Scientist: How does a nanobody grip a site where nonpolar side chains lie among charged ones, spread over helices, strands and a glycine-rich loop? The target is a DUF2249 domain-containing protein from an Opitutaceae bacterium.

Target sequence: MPDTTTLPEELFDARQLPCEIKRPAVIARCCQLPLGRSFIFLNGHDPVPLRRHLDQTFPGCFRWEPLACEEADSIRLRVTKTAEPVGGFGEAASFSCS

Starting nanobody, numbered sequentially along the chain: QVQLVESGGGLVQAGGTLKLSCAASGSTSGILLMAWYRQAPGKQRELVASISPRGGTEYADSVKGRFTISKDNAENTLYLRMNSLKPEDTAVYYCKAYVLRSGRVYSYWGQGTQVTVSS

This is the structural model for those sequences.
Amino acid sequence: MPDTTTLPEELFDARQLPCEIKRPAVIARCCQLPLGRSFIFLNGHDPVPLRRHLDQTFPGCFRWEPLACEEADSIRLRVTKTAEPVGGFGEAASFSCS
Amino acid sequence: QVQLVESGGGLVQAGGTLKLSCAASGSTSGILLMAWYRQAPGKQRELVASISPRGGTEYADSVKGRFTISKDNAENTLYLRMNSLKPEDTAVYYCKAYVLRSGRVYSYWGQGTQVTVSS
Repeated sequence: MPDTTTLPEELFDARQLPCEIKRPAVIARCCQLPLGRSFIFLNGHDPVPLRRHLDQTFPGCFRWEPLACEEADSIRLRVTKTAEPVGGFGEAASFSCS
Repeated sequence: QVQLVESGGGLVQAGGTLKLSCAASGSTSGILLMAWYRQAPGKQRELVASISPRGGTEYADSVKGRFTISKDNAENTLYLRMNSLKPEDTAVYYCKAYVLRSGRVYSYWGQGTQVTVSS
């Protein structure tokens, strides 16, 4: 097995992001991830349309896993980059992860 | 701290073109997203366009096809090219940077540049 130090997954607290910027900010954060790395998405609710949009825009590139969340009225999701998007973010009708 | 300085605003006739610039300086590492906002007289400030460090862009419906956001990473400069300008585009245009640090998102505004489109 490769010798990897388990680093704390970085938090991305999106609860204070304005609604109009949340989608592009989350996309930007996801694309910043190194391959195989994760962050913890903290939000006030499960943003189903945002998750669907991201999965449609970057098919097969990110995995979203619900986590236990002690805070009332909040949700935690682990977001993992499982493949690197191919092509330009603003031009591709569908991205493939290969 | 990030400092943002806009330039390139002015008076232009309808149908004209302007190119706005926003120079970013200071602690620019960790910039998650940069954006242009505008505030027309009597209206609330609204998002116009955004761009990520890897070049992904989004636009407000009212400007799609007419405005282009871009950046020059070597110069830490954000641009907004505005074509086919209309009187309703008259506003103060603001540059904004969103920075992720230690799990929290901070934001920084420029002071704005006036764009006036006459009929």

Colleague: Every structure and outcome here is computed, and none is measured. The starting design is our baseline. Its CDR1 and CDR3 meet the target around F12 and I21, while CDR2 forms salt bridges with target R23 and E84.

Scientist: Does L32I+Y98H make it a weaker binder?

Colleague: Yes, it is predicted to be far weaker. Binder L32 nestles against target F12, A25, A28 and R29, and binder Y98 against target I21. The variant has no reliable pose. Altered branching or a more polar ring could spoil that packing, but the two cannot be separated.

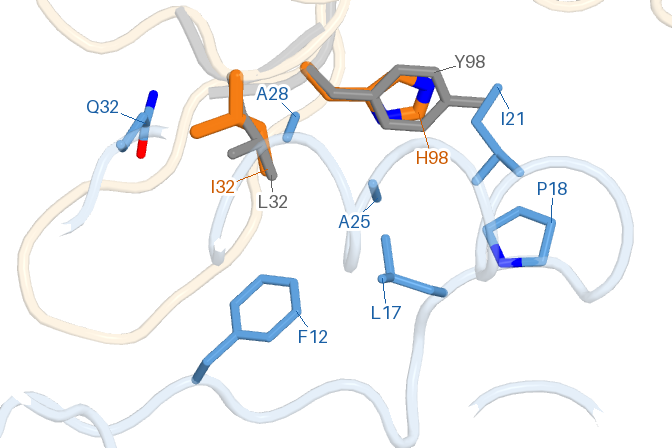
L32I+Y98H near target F12, I21 and A25, with old side chains gray, new ones orange and target residues blue. Throughout, dashed lines are the polar contacts of just the one model drawn; only those that persist from model to model count as bonds in the text.

Scientist: Would L32Y+R54L bind better or worse than the baseline?

Colleague: Far worse, by prediction, with no dependable pose. Besides enlarging residue 32, it removes the CDR2 arginine that pairs with target E84 and hydrogen-bonds to the backbone of target C31. Leucine's side chain can do neither.

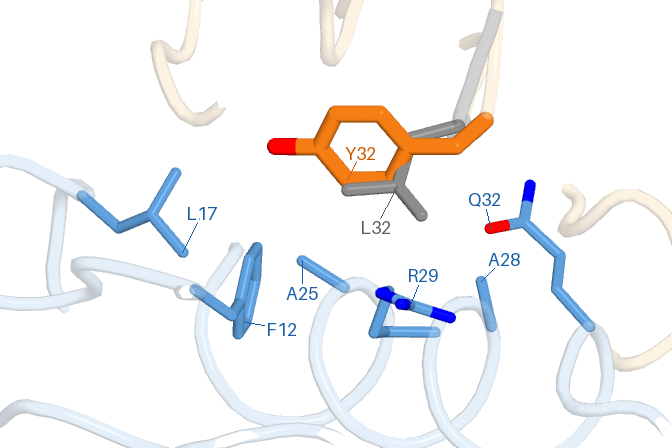
L32Y beside target F12, A25, A28 and R29.

Scientist: Consider L32Y alone. Does it raise, lower or preserve binding?

Colleague: It lowers predicted binding sharply, again leaving the pose uncertain. So tyrosine is enough to do the damage, probably because the space beside the target's alanines fits leucine closely.

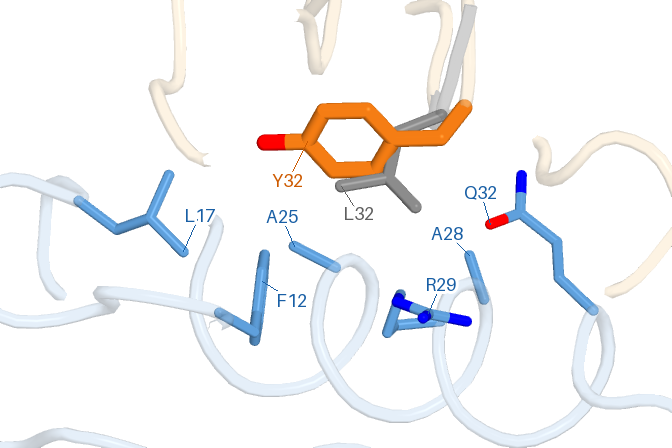
L32Y among target F12, A28 and R29.

Scientist: Does G56T+V105A weaken binding?

Colleague: Yes, greatly in the prediction, and no clear pose emerges. Binder G56 in CDR2 only grazes target F89, while V105 in CDR3 covers target F12 and L17. Alanine would cover less, though threonine may also constrain CDR2.

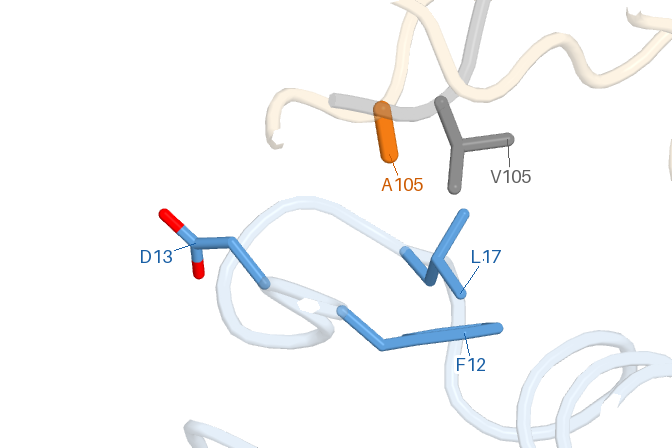
V105A near target F12, D13 and L17.

Scientist: Would E58D+L100Y do better or worse?

Colleague: Much worse, the model says, without a settled pose. Binder E58 in CDR2 forms the salt bridge with target R23, and L100 in CDR3 rests on target F12 and R29. Aspartate may fall short, tyrosine may crowd, or both.

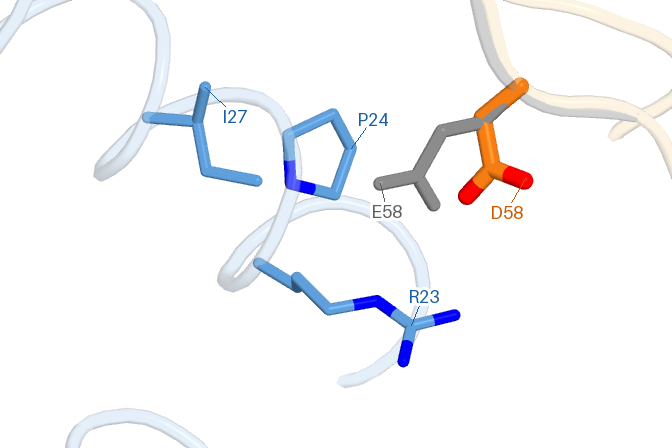
E58D near target R23, P24 and I27.

Scientist: What does L33V do to binding?

Colleague: It lowers predicted binding. This CDR1 position still touches target I21, P24 and A25, and binder Y98 gains target P18. However, binder S52 loses target A28, and R54 loses its hydrogen bond to target C31. The shorter side chain may shift how the nanobody sits.

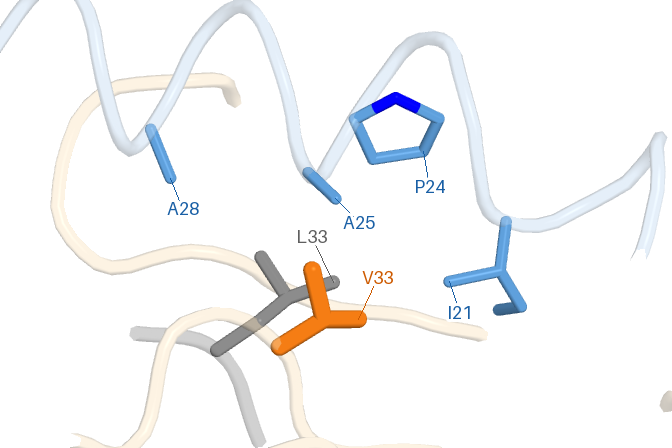
L33V against target I21, P24 and A25.

Scientist: Is L100F a weaker binder?

Colleague: Yes, far weaker as modelled, with no trustworthy pose. An aromatic ring might seem a natural partner for target F12, but the space by target R29 apparently suits a smaller, flexible leucine.

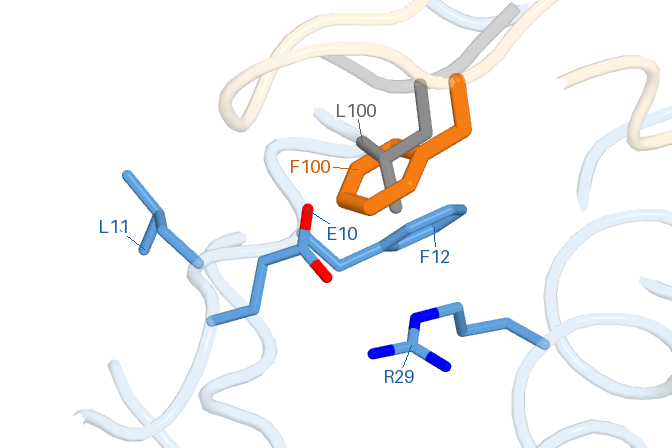
L100F near target F12 and R29.

Scientist: Would S52P bind better or worse?

Colleague: Better, by prediction, so it becomes the baseline. In CDR2, serine touches target A28, whereas proline lies against target P24 and I27, and binder P53 picks up A28. Binder R54 moves its hydrogen bond from the backbone of target C31 to that of P85, and no longer sits near the like charge of target K81. Proline plausibly adds nonpolar surface while stiffening the loop.

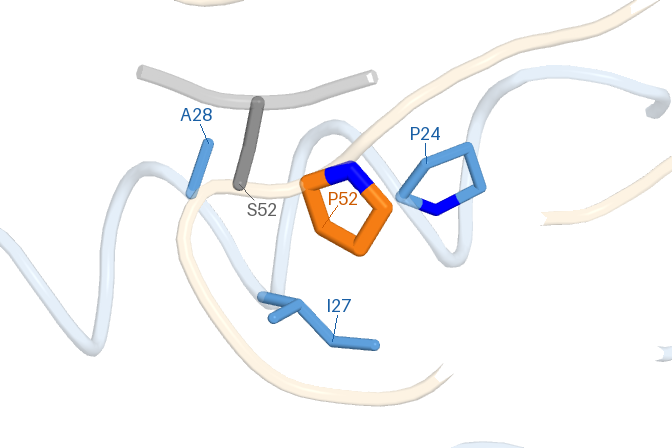
S52P beside target P24, I27 and A28.

Scientist: Consider R54S. Does it raise, lower or preserve binding?

Colleague: It lowers computed binding a great deal. Arginine stretches along target C31, F58 and P85, hydrogen-bonding to the backbone of P85. Serine merely brushes target I27, C31 and F89, so reach seems to matter.

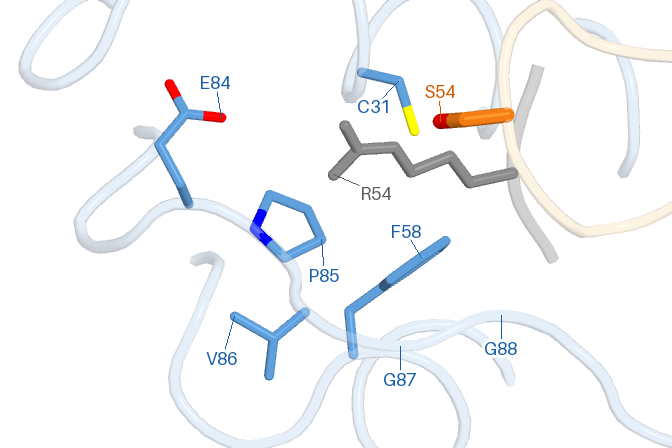
R54S near target C31, F58 and P85.

Scientist: Does P53W weaken binding?

Colleague: Yes, severely in the model. This CDR2 proline fits against target A28 and C31, while tryptophan meets target Q32 instead. Binder L32, L33 and P52 each lose a helix contact, suggesting that the bulky ring pries the surfaces apart.

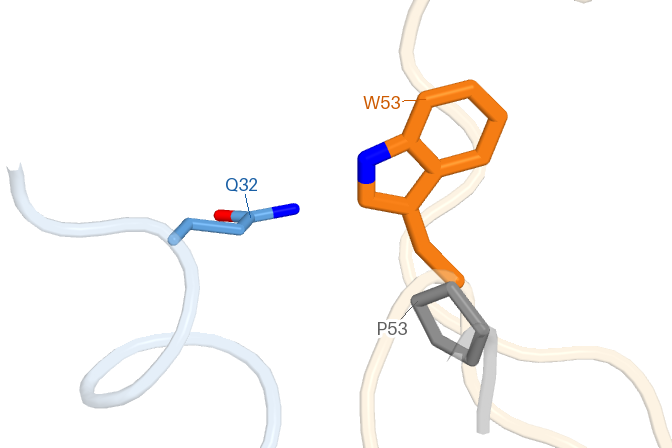
P53W beside target Q32.

Scientist: Would Y98L be better or worse?

Colleague: Far worse, as predicted, with no convincing pose. In this baseline, the binder's tyrosine spans target L17 and I21. Leucine is hydrophobic too, but may lack the breadth of the ring.

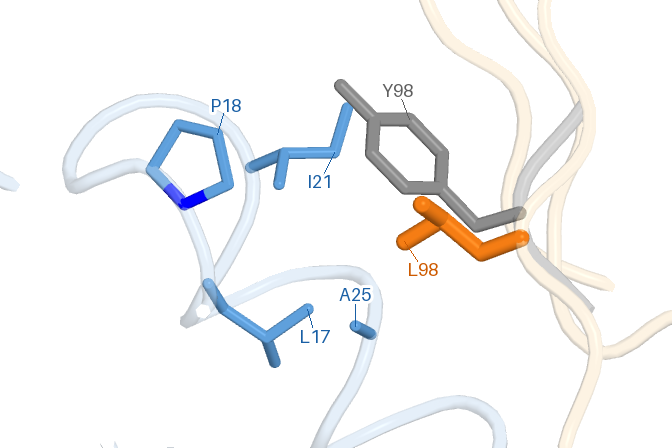
Y98L near target L17, P18 and I21.

Scientist: How does R54S+S107A affect binding?

Colleague: Predicted binding drops steeply, and the pose is unresolved. Binder S107 in CDR3 has no consistent target contact. Removing R54 is already costly alone, and the alanine offers no rescue.

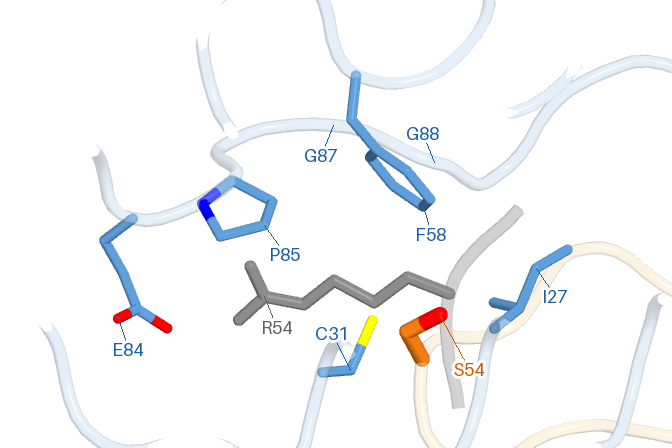
R54S near target C31, F58, E84 and P85.

Scientist: Does S50I+Y98F make a weaker binder?

Colleague: It is predicted to be stronger, in fact, and both mutations enter the baseline. In CDR2, isoleucine keeps serine's contact with target P24 and adds target F95. Binder F98 keeps target I21 but lets go of L17, and binder L33 gains target A28. Both mutations remove a hydroxyl beside nonpolar surface, which may help, though neither can claim the gain alone.

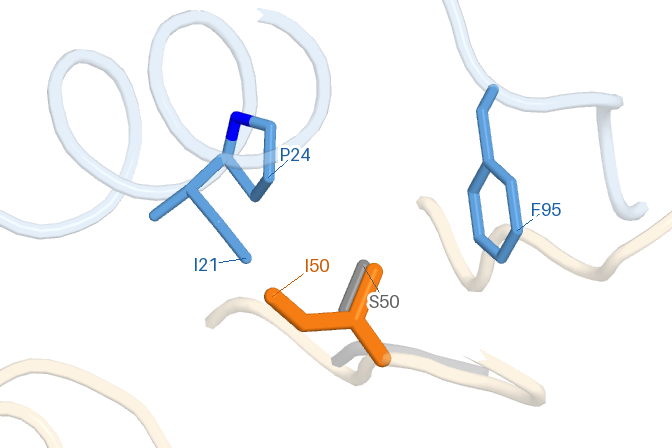
S50I among target I21, P24 and F95.

Scientist: Would T57W+E58Y bind better or worse?

Colleague: Worse, according to the prediction. Binder T57 in CDR2 pairs its backbone with target A93, whereas tryptophan pairs with A92 and leans on E91. Binder Y58 adds target P24 but gives up the salt bridge to target R23. The larger rings apparently fail to repay the lost charge pair or the shifted backbone.

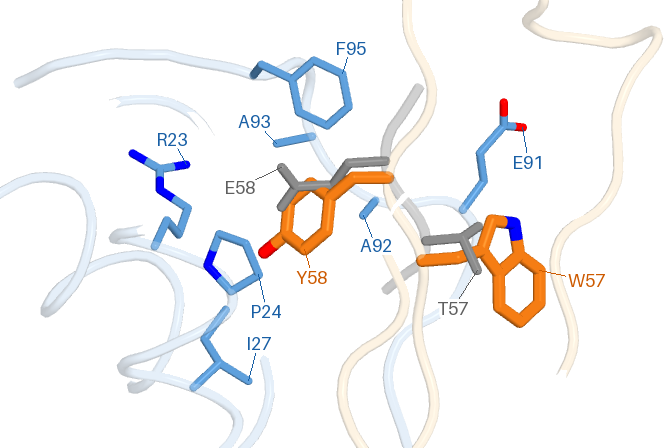
T57W+E58Y near target R23, E91, A92, A93 and F95.

Scientist: Consider G56E+Y59H. Does it raise, lower or preserve binding?

Colleague: It lowers modelled binding considerably. Binder E56 settles on target F89. Y59 in CDR2 rests on target A92 and bonds backbone to backbone with A93, and histidine trades both for packing and a hydrogen bond with target E91. Binder L33, L47 and P52 also lose helix contacts, so the new interactions may come with a poorer overall fit.

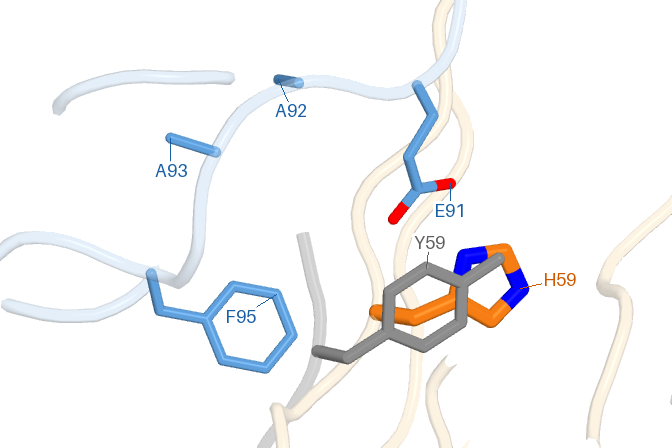
Y59H near target E91, A92 and A93.

Scientist: Does G56Q+Y59F weaken binding?

Colleague: No, predicted binding improves, making this the baseline. Binder Q56 lies against target G90 and A93. F59 keeps tyrosine's contacts and adds a backbone hydrogen bond with target F95. Binder G55 bonds to the backbone of target G90 and I51 meets target F89, though R54 loses its bond to target P85. These neutral side chains may let CDR2 align with the target loop, but their separate shares are unknown.

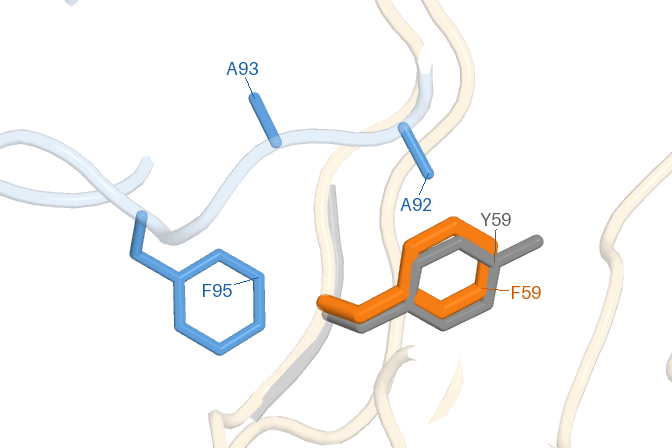
Y59F beside target A92, A93 and F95.

Scientist: Would L33P+P52T do better or worse?

Colleague: Far worse in the prediction, with no reliable pose. Binder L33 covers target P24 and A25, and P52 covers target P24 and I27. Proline could distort CDR1, and threonine gives up the nonpolar ring in CDR2. Either might be responsible.

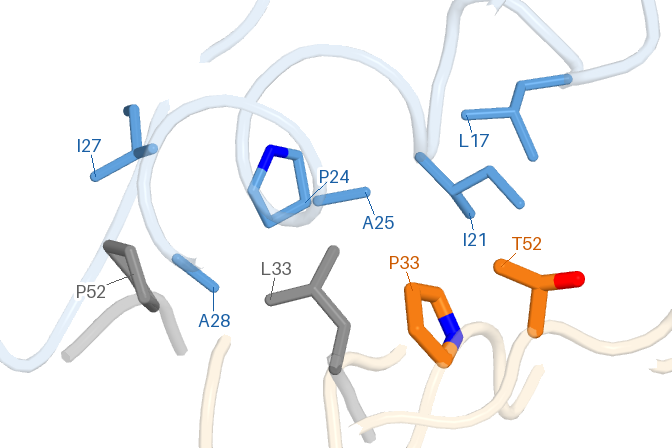
L33P+P52T near target P24, A25 and I27.

Scientist: Which design comes out best overall?

Colleague: The one carrying S50I+S52P+G56Q+Y59F+Y98F. It is predicted to bind far better than the start, and its modelled interface is confident.

Final sequence: QVQLVESGGGLVQAGGTLKLSCAASGSTSGILLMAWYRQAPGKQRELVAIIPPRGQTEFADSVKGRFTISKDNAENTLYLRMNSLKPEDTAVYYCKAFVLRSGRVYSYWGQGTQVTVSS

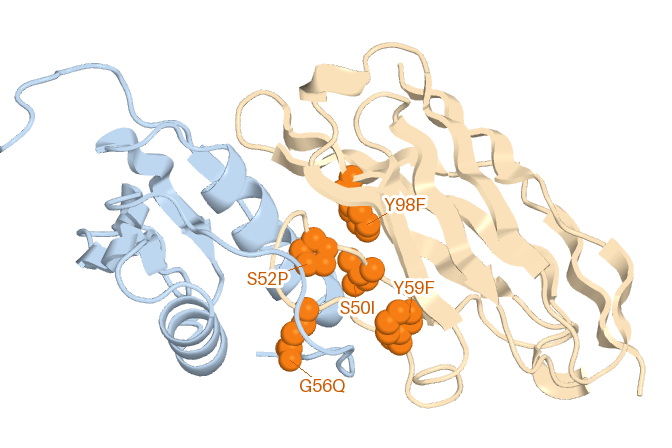
The final complex, with the target pale blue, the binder pale orange and side chains that differ from the start as orange spheres.

Scientist: So what does this target want from a binder?

Colleague: The predictions favor closely fitted nonpolar side chains over target F12 and the helical surface from I21 to C31. That means binder leucines at 32, 33 and 100, prolines at 52 and 53, and an aromatic ring at 98. I50 and V105 fit this picture, though neither is varied alone.

They also favor a long arginine at binder 54, reaching target C31, F58 and P85, and probably glutamate at binder 58 for target R23. Binder residues 55 to 59 run along the target loop from G88 to F95 through backbone hydrogen bonds, with Q56 and F59 favored as a pair.

On this computed evidence, avoid bulky rings at binder 32, 53 and 100, shorter side chains at 33 and 54, and leucine at 98.